The starting design here was a 119-residue nanobody aimed at a bacterial HU family DNA-binding protein, and the sequence used may be one domain of it. HU proteins are small, and they bind and help compact bacterial DNA. None of what follows has been tested at the bench: the structures and the effects of each change alike are model-based predictions.

Target sequence: MTKTDIINIVAEGTGLTKLETAAVIDGFLATISYALQKGDSVTLRGFGTFRTVHRNPRVGKNPKTGKPMHVKERIAPVFKASPELKKYVNSKNQQPFREEVK

Starting nanobody: QVQLVESGGGLVQPGGSLRLSCAASGSTENINVMGWYRQAPGEQRESVASMNIFGRTKYADSVKGRFTISRDNAKNTVALQMNSLKPEDTAVYYCHAKEIGIFAFREYWGQGTQVTVSS

Predicted complex (target, then binder):
Amino acid sequence: MTKTDIINIVAEGTGLTKLETAAVIDGFLATISYALQKGDSVTLRGFGTFRTVHRNPRVGKNPKTGKPMHVKERIAPVFKASPELKKYVNSKNQQPFREEVK
Amino acid sequence: QVQLVESGGGLVQPGGSLRLSCAASGSTENINVMGWYRQAPGEQRESVASMNIFGRTKYADSVKGRFTISRDNAKNTVALQMNSLKPEDTAVYYCHAKEIGIFAFREYWGQGTQVTVSS
Repeated sequence: MTKTDIINIVAEGTGLTKLETAAVIDGFLATISYALQKGDSVTLRGFGTFRTVHRNPRVGKNPKTGKPMHVKERIAPVFKASPELKKYVNSKNQQPFREEVK
Repeated sequence: QVQLVESGGGLVQPGGSLRLSCAASGSTENINVMGWYRQAPGEQRESVASMNIFGRTKYADSVKGRFTISRDNAKNTVALQMNSLKPEDTAVYYCHAKEIGIFAFREYWGQGTQVTVSS
């Protein structure tokens, strides 16, 4: 499933245009990116939390050459799913979004 | 969790009018689009008219200017006013609702109501 697929599904489900839907989805993603760049977390109740984790500098091993290399300090974005999302993913109702006619 | 009940179908002469009504009941808080589809014998079901929660409407080209969709939010009811009816409008008309929420992503269909336009 791609970003374009999401835009199409949400536009159909809300009655918004694809252009309007794309703008909202881009704004949502941009807000998350901006918050994480500032070191803030983003909590979406019932879904999960976007946050950053700090990776300490170390001396590691180059997996291709075997030579020592410095692994620089870096900040990684991570997502922690809510308990509700975890339960939902493991529910019996894992059907495609195609709807059956009654 | 959502049930749709249509009413208002029947037999009418060409040029006549009918008003279809659809009442939604149950857990309707995530219903963002409601509307009408129709299916004639031997044909695919097609969209006729829809309205979202902001009042934005869409109509099939074949019904523009003749059909009007309206919504009564207090009663969770969607209506289709059908004027200047033609034999080509003969079909089973289905109420349709689309739910979109975090864990609520479904379509709902009514049982259908027959509209017959014949002299």

Numbering runs straight along each chain, so it won't match the usual antibody schemes.

In the starting model, the nanobody sat on helical and loop surface of the target, with all three CDRs involved. In CDR1, the binder's Asn32 and Val33 rested against the target's Thr14. In CDR2, Asn52 made side-chain H-bonds to the backbone of the target's Thr14 and Gly15, Phe54 covered Leu16, and Arg56 formed a salt bridge with Glu20. CDR3 did the rest: Lys98 paired with the target's Glu12, Ile100 touched Val10, Phe103 lay against Gly46, Glu84, Leu85 and Tyr88, Phe105 met Ile9 and Phe97, and Glu107 sat beside the target's Glu99. Each candidate below was built on the best design at that point, which I'll call the current lead.

The first candidate combined N32L in CDR1 with K98N in CDR3. Together they were computed to be neutral, so the starting design remained the current lead. Leu32 kept the contact with the target's Thr14. Asn98 lost the salt bridge that Lys98 had made with Glu12, but its side chain gained an H-bond to that residue's backbone and stayed against Gly13. One polar contact for another may be why little changed.

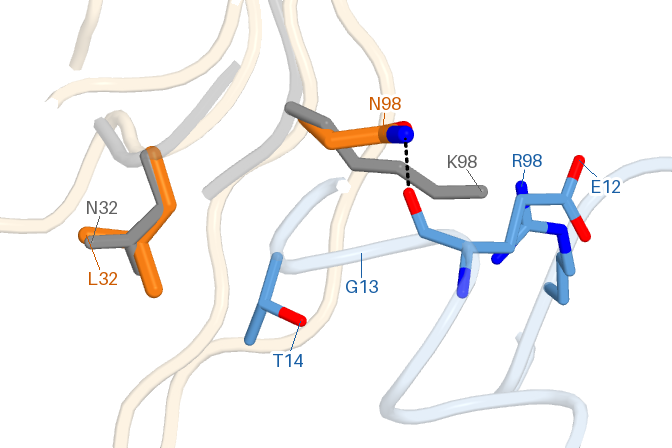
Close-up of N32L and K98N with the target's Glu12, Gly13, Thr14 and Arg98; the old side chains are gray, the new ones orange and the target's residues blue. Only one of the repeated predictions is pictured each time, with dashes for its possible hydrogen bonds; the text counts only contacts that most of the models share.

The next candidate carried N52S and R56K, both in CDR2. This pair was predicted to weaken binding greatly, and it was dropped. Asn52 had been H-bonded to the backbone of the target's Thr14 and Gly15, and Arg56 had been paired with Glu20. The model couldn't place either replacement with confidence, so the contacts don't explain the loss, even though lysine keeps arginine's positive charge.

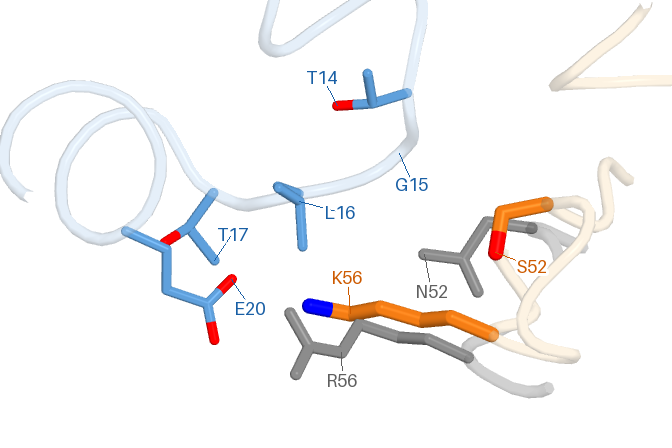
Close-up of N52S and R56K with the target's Thr14, Gly15, Leu16, Thr17 and Glu20.

Then came K98N again, this time with F103Y, also in CDR3. The effect was computed to be negligible, and the current lead stayed put. Tyr103 kept all of Phe103's neighbors and added side-chain H-bonds to the backbone of the target's Gly46 and Leu85. Asn98, however, made only slight contact with Glu12 and Gly13, without the earlier salt bridge. Gains at one position may have offset losses at the other, but the pair can't settle that.

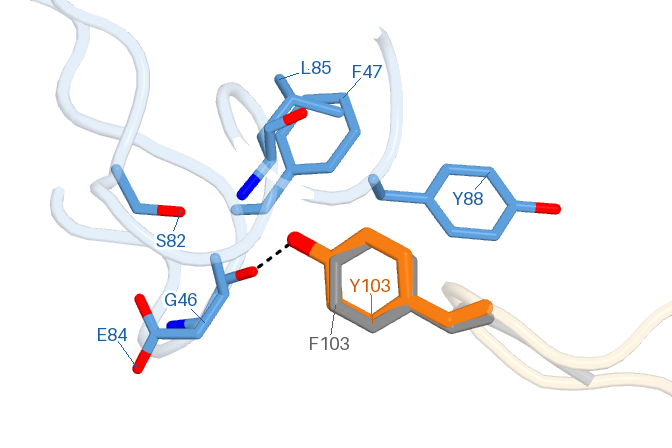
Close-up of F103Y with the target's Gly46, Phe47, Ser82, Glu84, Leu85 and Tyr88.

E107D was tried alone, near the end of CDR3. It was predicted to leave binding about the same and wasn't carried forward. The binder's Glu107 had sat against the target's Glu99, and the shorter Asp107 lost that contact. Lys98 also lost its contact and salt bridge with the target's Glu12 in this model. Since Glu107 and the target's Glu99 carry like charges, their contact may have been worth little in the first place; why the loss at Lys98 cost nothing is unclear.

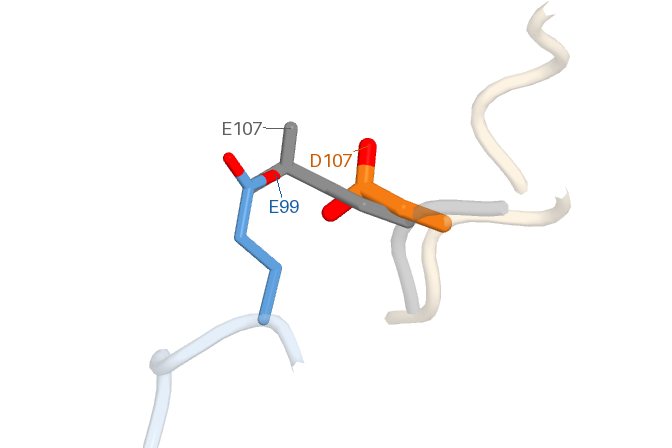
Close-up of E107D with the target's Glu99.

Another CDR2 pair followed: N52H and F54Y. It was computed to be highly unfavorable, so the current lead was kept. Asn52 had held the backbone of the target's Thr14 and Gly15, while Phe54 had covered Leu16. Neither new side chain could be placed with confidence, which leaves the result without a structural explanation and the blame unassigned.

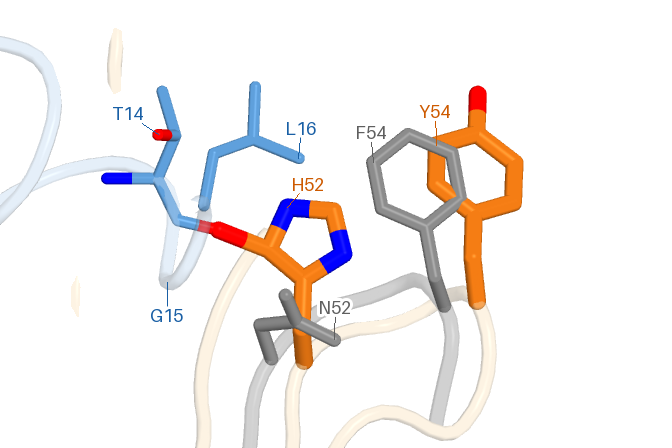
Close-up of N52H and F54Y with the target's Thr14, Gly15 and Leu16.

F105L, a single change in CDR3, was next. It was predicted to strengthen binding, and it became the current lead. Leu105 touched the same two target residues as Phe105 had, Ile9 and Phe97, and the binder's Ile100 picked up a contact with Thr14. A smaller, still nonpolar side chain may suit this spot better, though the contacts themselves hardly account for the gain.

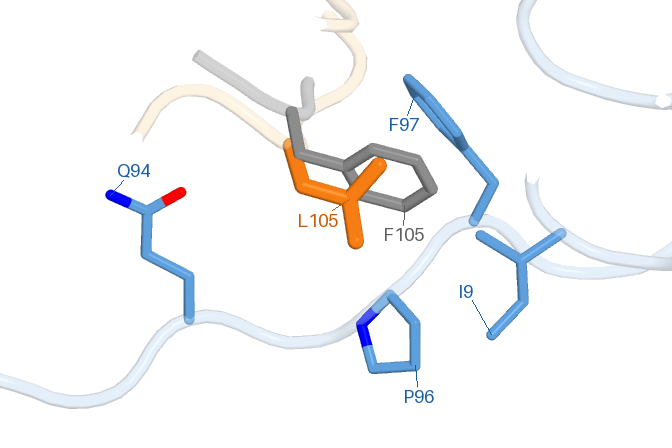
Close-up of F105L with the target's Ile9, Gln94, Pro96 and Phe97.

With Leu105 in place, the following candidate added E99G and I100Q, neighbors in CDR3. The pair was computed to be strongly unfavorable and was discarded. The binder's Glu99 had made only slight contact with the target's Phe97, and Gly99 made none. Ile100 had rested on Val10, Gly13 and Thr14, whereas Gln100 made just glancing contact with Val10 and Thr14. The whole pose shifted too. Putting a polar side chain against this partly nonpolar patch is a plausible cause, but E99G came along with it.

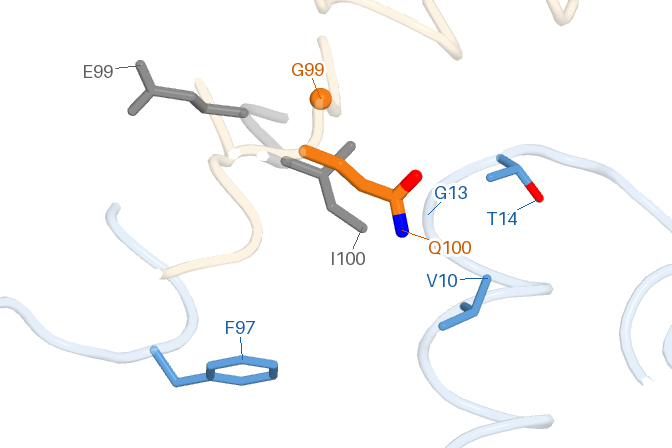
Close-up of E99G and I100Q with the target's Val10, Gly13, Thr14 and Phe97.

R56E in CDR2 was paired with I102W in CDR3. Binding was predicted to weaken greatly, and the current lead stood. Trp102 actually made more contact than Ile102 had, resting on the target's Leu44, Arg45 and Gly46. Glu56, by contrast, replaced a salt bridge to the target's Glu20 with a like charge close by. That repulsion probably hurt, though the tryptophan's share can't be separated out.

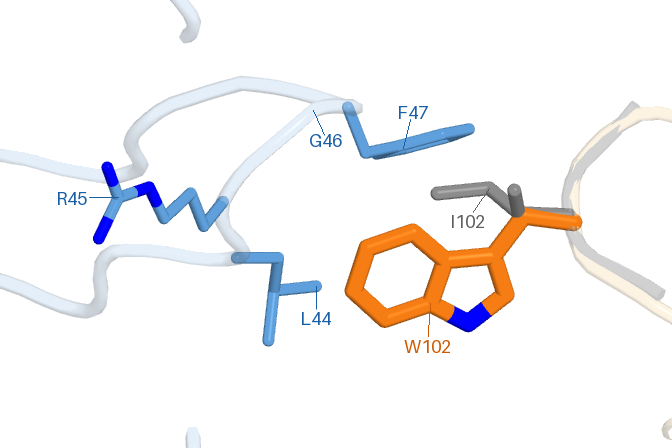
Close-up of I102W with the target's Leu44, Arg45, Gly46 and Phe47.

S50D in CDR2 was then combined with F103Y in CDR3. The pair was computed to make essentially no difference, so neither change was kept. Residue 50 had no lasting contact with the target before or after. Tyr103 again gained side-chain H-bonds to the backbone of the target's Gly46 and Leu85 while keeping Glu84, Leu85 and Tyr88. Those extra H-bonds may simply not repay the cost of burying a polar group.

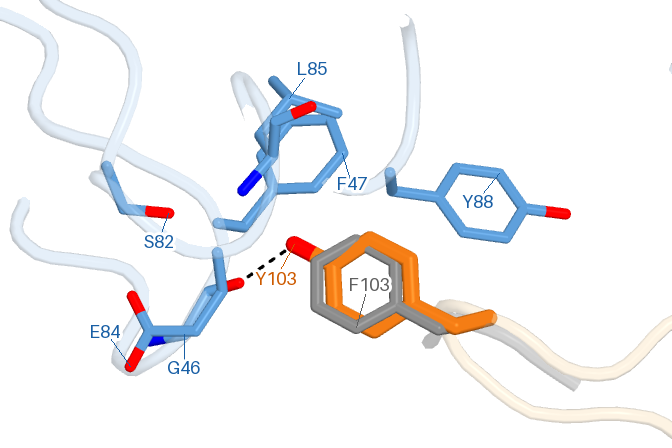
Close-up of F103Y with the target's Gly46, Phe47, Ser82, Glu84, Leu85 and Tyr88.

Two arginines arrived together in the candidate after that: N32R in CDR1 and E107R in CDR3. They were predicted to strengthen binding, and both were carried into the new current lead. Arg32 touched the target's Gly13 and Thr14 only lightly, less than Asn32 had. Arg107 made light contact with Glu12, Phe97, Glu99 and Glu100. Positive charge near those acidic residues is a reasonable explanation, but neither arginine was tested alone.

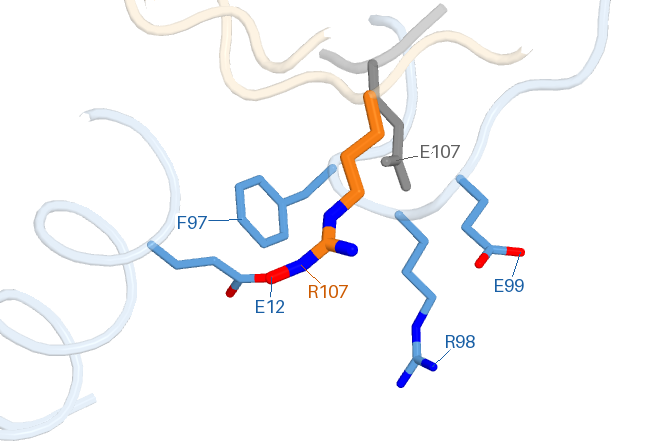
Close-up of E107R with the target's Glu12, Phe97, Arg98 and Glu99.

V33I, in CDR1, was a single change. It was computed to be neutral and was left behind. Ile33 kept Val33's contact with the target's Thr14 and added Gly13, while Arg107 gained a side-chain H-bond to the backbone of Phe97 and Arg106 lost its contact with Gln95. The two side chains are both nonpolar and close in size, which fits the small effect.

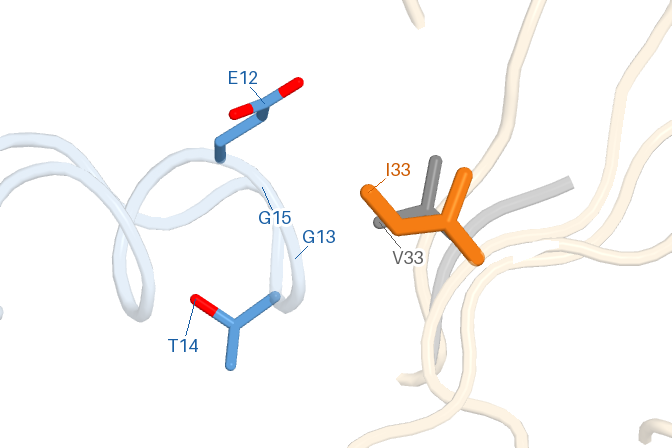
Close-up of V33I with the target's Glu12, Gly13, Thr14 and Gly15.

Back in CDR3, I100P was combined with L105F, which restored the original phenylalanine. The pair was predicted to weaken binding greatly, and it was rejected. Pro100 lost Ile100's contacts with the target's Val10 and Gly13. Phe105 moved from Ile9 and Phe97 to Ile9, Val10 and Gly13. Proline restricts the backbone, so it may have disturbed the loop, but returning to phenylalanine could also have contributed.

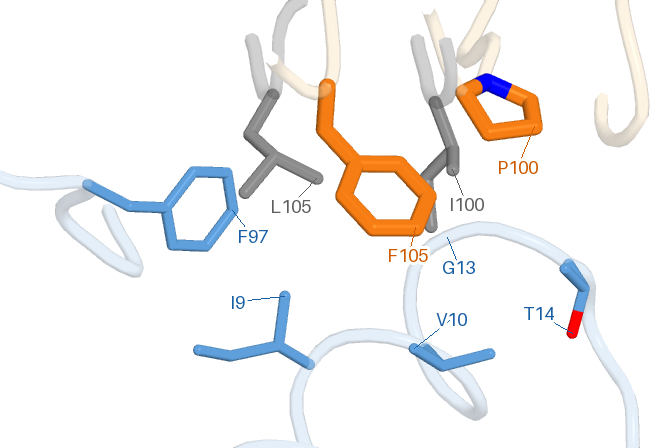
Close-up of I100P and L105F with the target's Ile9, Val10, Gly13, Thr14 and Phe97.

F54Y returned in CDR2, now alongside L105E in CDR3. This was computed to be highly unfavorable, and the current lead held. Tyr54 kept the contact with the target's Leu16. Glu105 formed a salt bridge with Arg98 but gave up Ile9 and sat near Glu12, a like charge. Lys98 and Ile100 also lost their contacts with Glu12 and Val10. A charged group in place of a nonpolar one is a likely problem here, even with the new salt bridge.

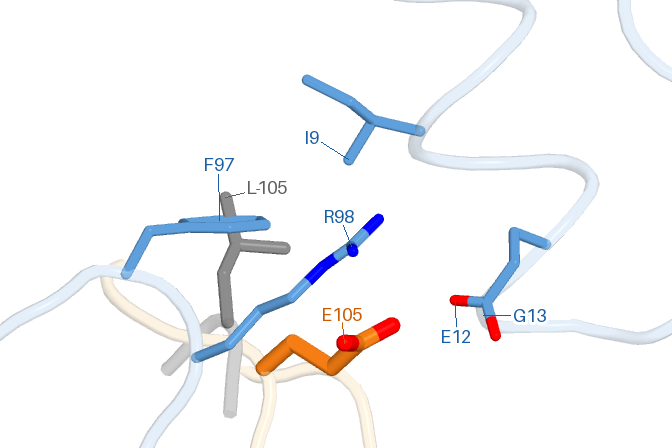
Close-up of L105E with the target's Ile9, Glu12, Gly13, Phe97 and Arg98.

V33N in CDR1 was tested with I100L in CDR3. The combination was predicted to have little effect, so the current lead was unchanged. Asn33 made only light contact with the target's Gly13, Thr14 and Gly15. Leu100 stayed on Val10 but lost Gly13, and Leu105 gained Pro96. Keeping residue 100 nonpolar may have helped limit the damage.

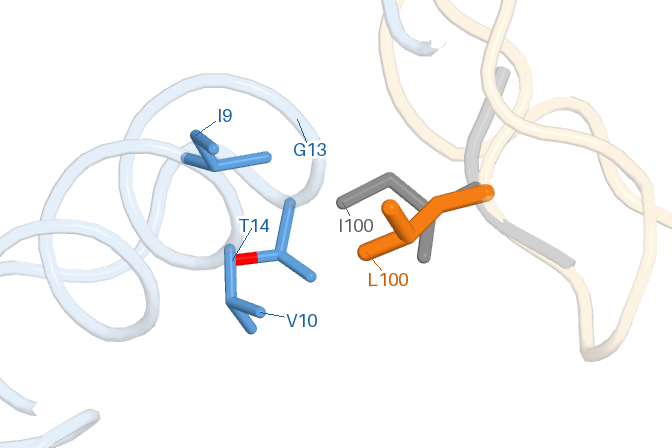
Close-up of I100L with the target's Ile9, Val10, Gly13 and Thr14.

R32S and R107D replaced both arginines at once. The result was computed to be strongly unfavorable, and both arginines stayed. Ser32 made a side-chain H-bond to the backbone of the target's Gly13, but Asp107 had no lasting contact. Lys98 lost its contact and salt bridge with Glu12, and Ile100 lost Val10. Removing positive charge and adding negative charge near the target's acidic residues is the likely trouble, with the split between the two positions unknown.

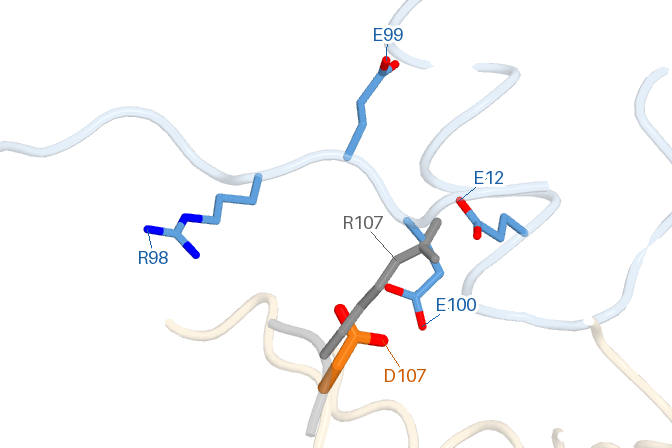
Close-up of R107D with the target's Glu12, Arg98, Glu99 and Glu100.

N52L in CDR2 was paired with F103Y in CDR3. The pair was predicted to weaken binding, and it was set aside. Leu52 rested on the target's Gly15 but couldn't make Asn52's side-chain H-bond to the backbone of Thr14, and Phe54 lost Leu16. Tyr103 gained its H-bonds to the backbone of Gly46 and Leu85 once more. The lost polar contact at position 52 is a plausible reason, though not an isolated one.

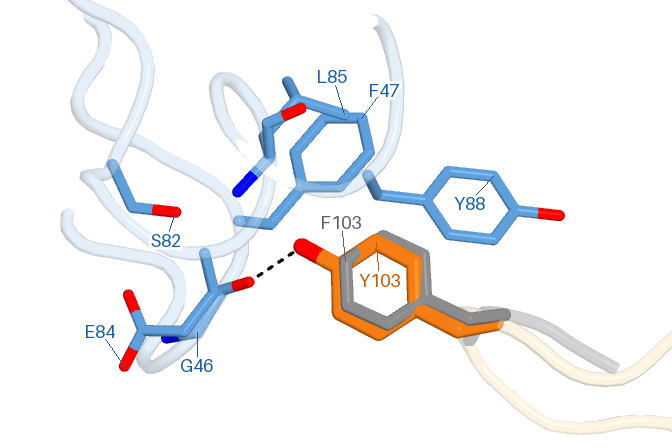
Close-up of F103Y with the target's Gly46, Phe47, Ser82, Glu84, Leu85 and Tyr88.

I100V and F103L, both in CDR3, made up the next candidate. They were computed to be favorable together, and both were carried forward. Val100 gave up the target's Val10 and settled on Gly13 and Thr14. Leu103 kept Glu84, Leu85 and Tyr88 without an aromatic ring, and Arg32 now rested on Thr14. Smaller nonpolar side chains may fit better here, but the pair doesn't show which one mattered.

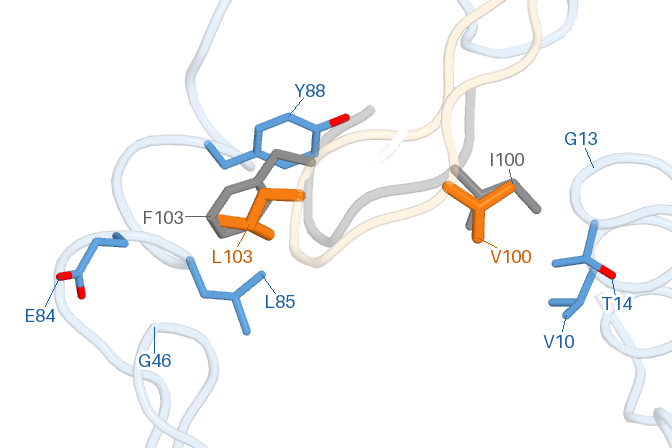
Close-up of I100V and F103L with the target's Val10, Gly13, Thr14, Gly46, Glu84, Leu85 and Tyr88.

That candidate was the best overall. It carries N32R, I100V, F103L, F105L and E107R, and is predicted to bind far better than the starting design, with moderate confidence in the modelled interface. In that model, Arg107 forms a salt bridge with the target's Glu12 and a side-chain H-bond to the backbone of Phe97.

Best design: QVQLVESGGGLVQPGGSLRLSCAASGSTENIRVMGWYRQAPGEQRESVASMNIFGRTKYADSVKGRFTISRDNAKNTVALQMNSLKPEDTAVYYCHAKEVGILALRRYWGQGTQVTVSS

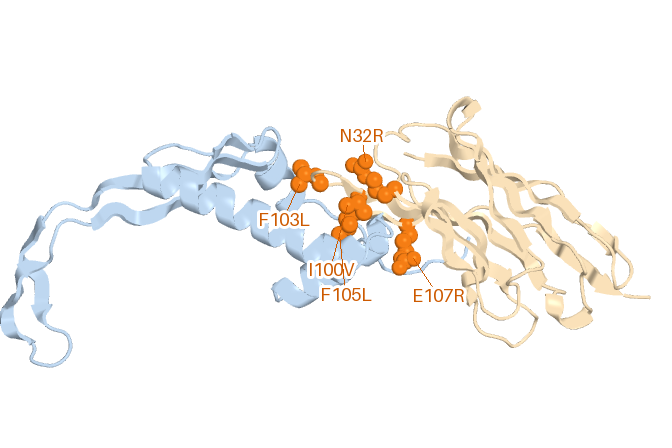
The whole complex, with the target pale blue, the binder pale orange and the side chains that differ from the start shown as orange spheres.

So what does this target want from a binder? The predictions favor nonpolar side chains of modest size along CDR3. Leucine at 105, against the target's Ile9 and Phe97, has the clearest support, because F105L was tested alone; glutamate there went badly, though in a pair. Valine at 100 and leucine at 103 look good together. At 100, leucine appeared tolerable, while glutamine and proline both featured in poor pairs. Tyrosine at 103 added H-bonds but never a predicted gain.

The predictions also favor positive charge facing the target's acidic residues. Arginines at 32 and 107 helped as a pair, and swapping both out was costly. Arg56 is best kept opposite Glu20, since both candidates that changed it fared badly, even the one with lysine. Lys98 pairs with Glu12, but asparagine there was roughly neutral in two pairs, so its importance is less certain.

In CDR2, I'd keep Asn52 for its H-bonds to the backbone of Thr14 and Gly15, and Phe54 over Leu16. Every candidate that altered either one was predicted to be weaker, but always with a second change present. Position 33 seems forgiving: isoleucine alone was neutral. The main things to avoid are negative charge near Glu12, Glu20 and Glu99, and polar or rigid replacements in the nonpolar part of CDR3.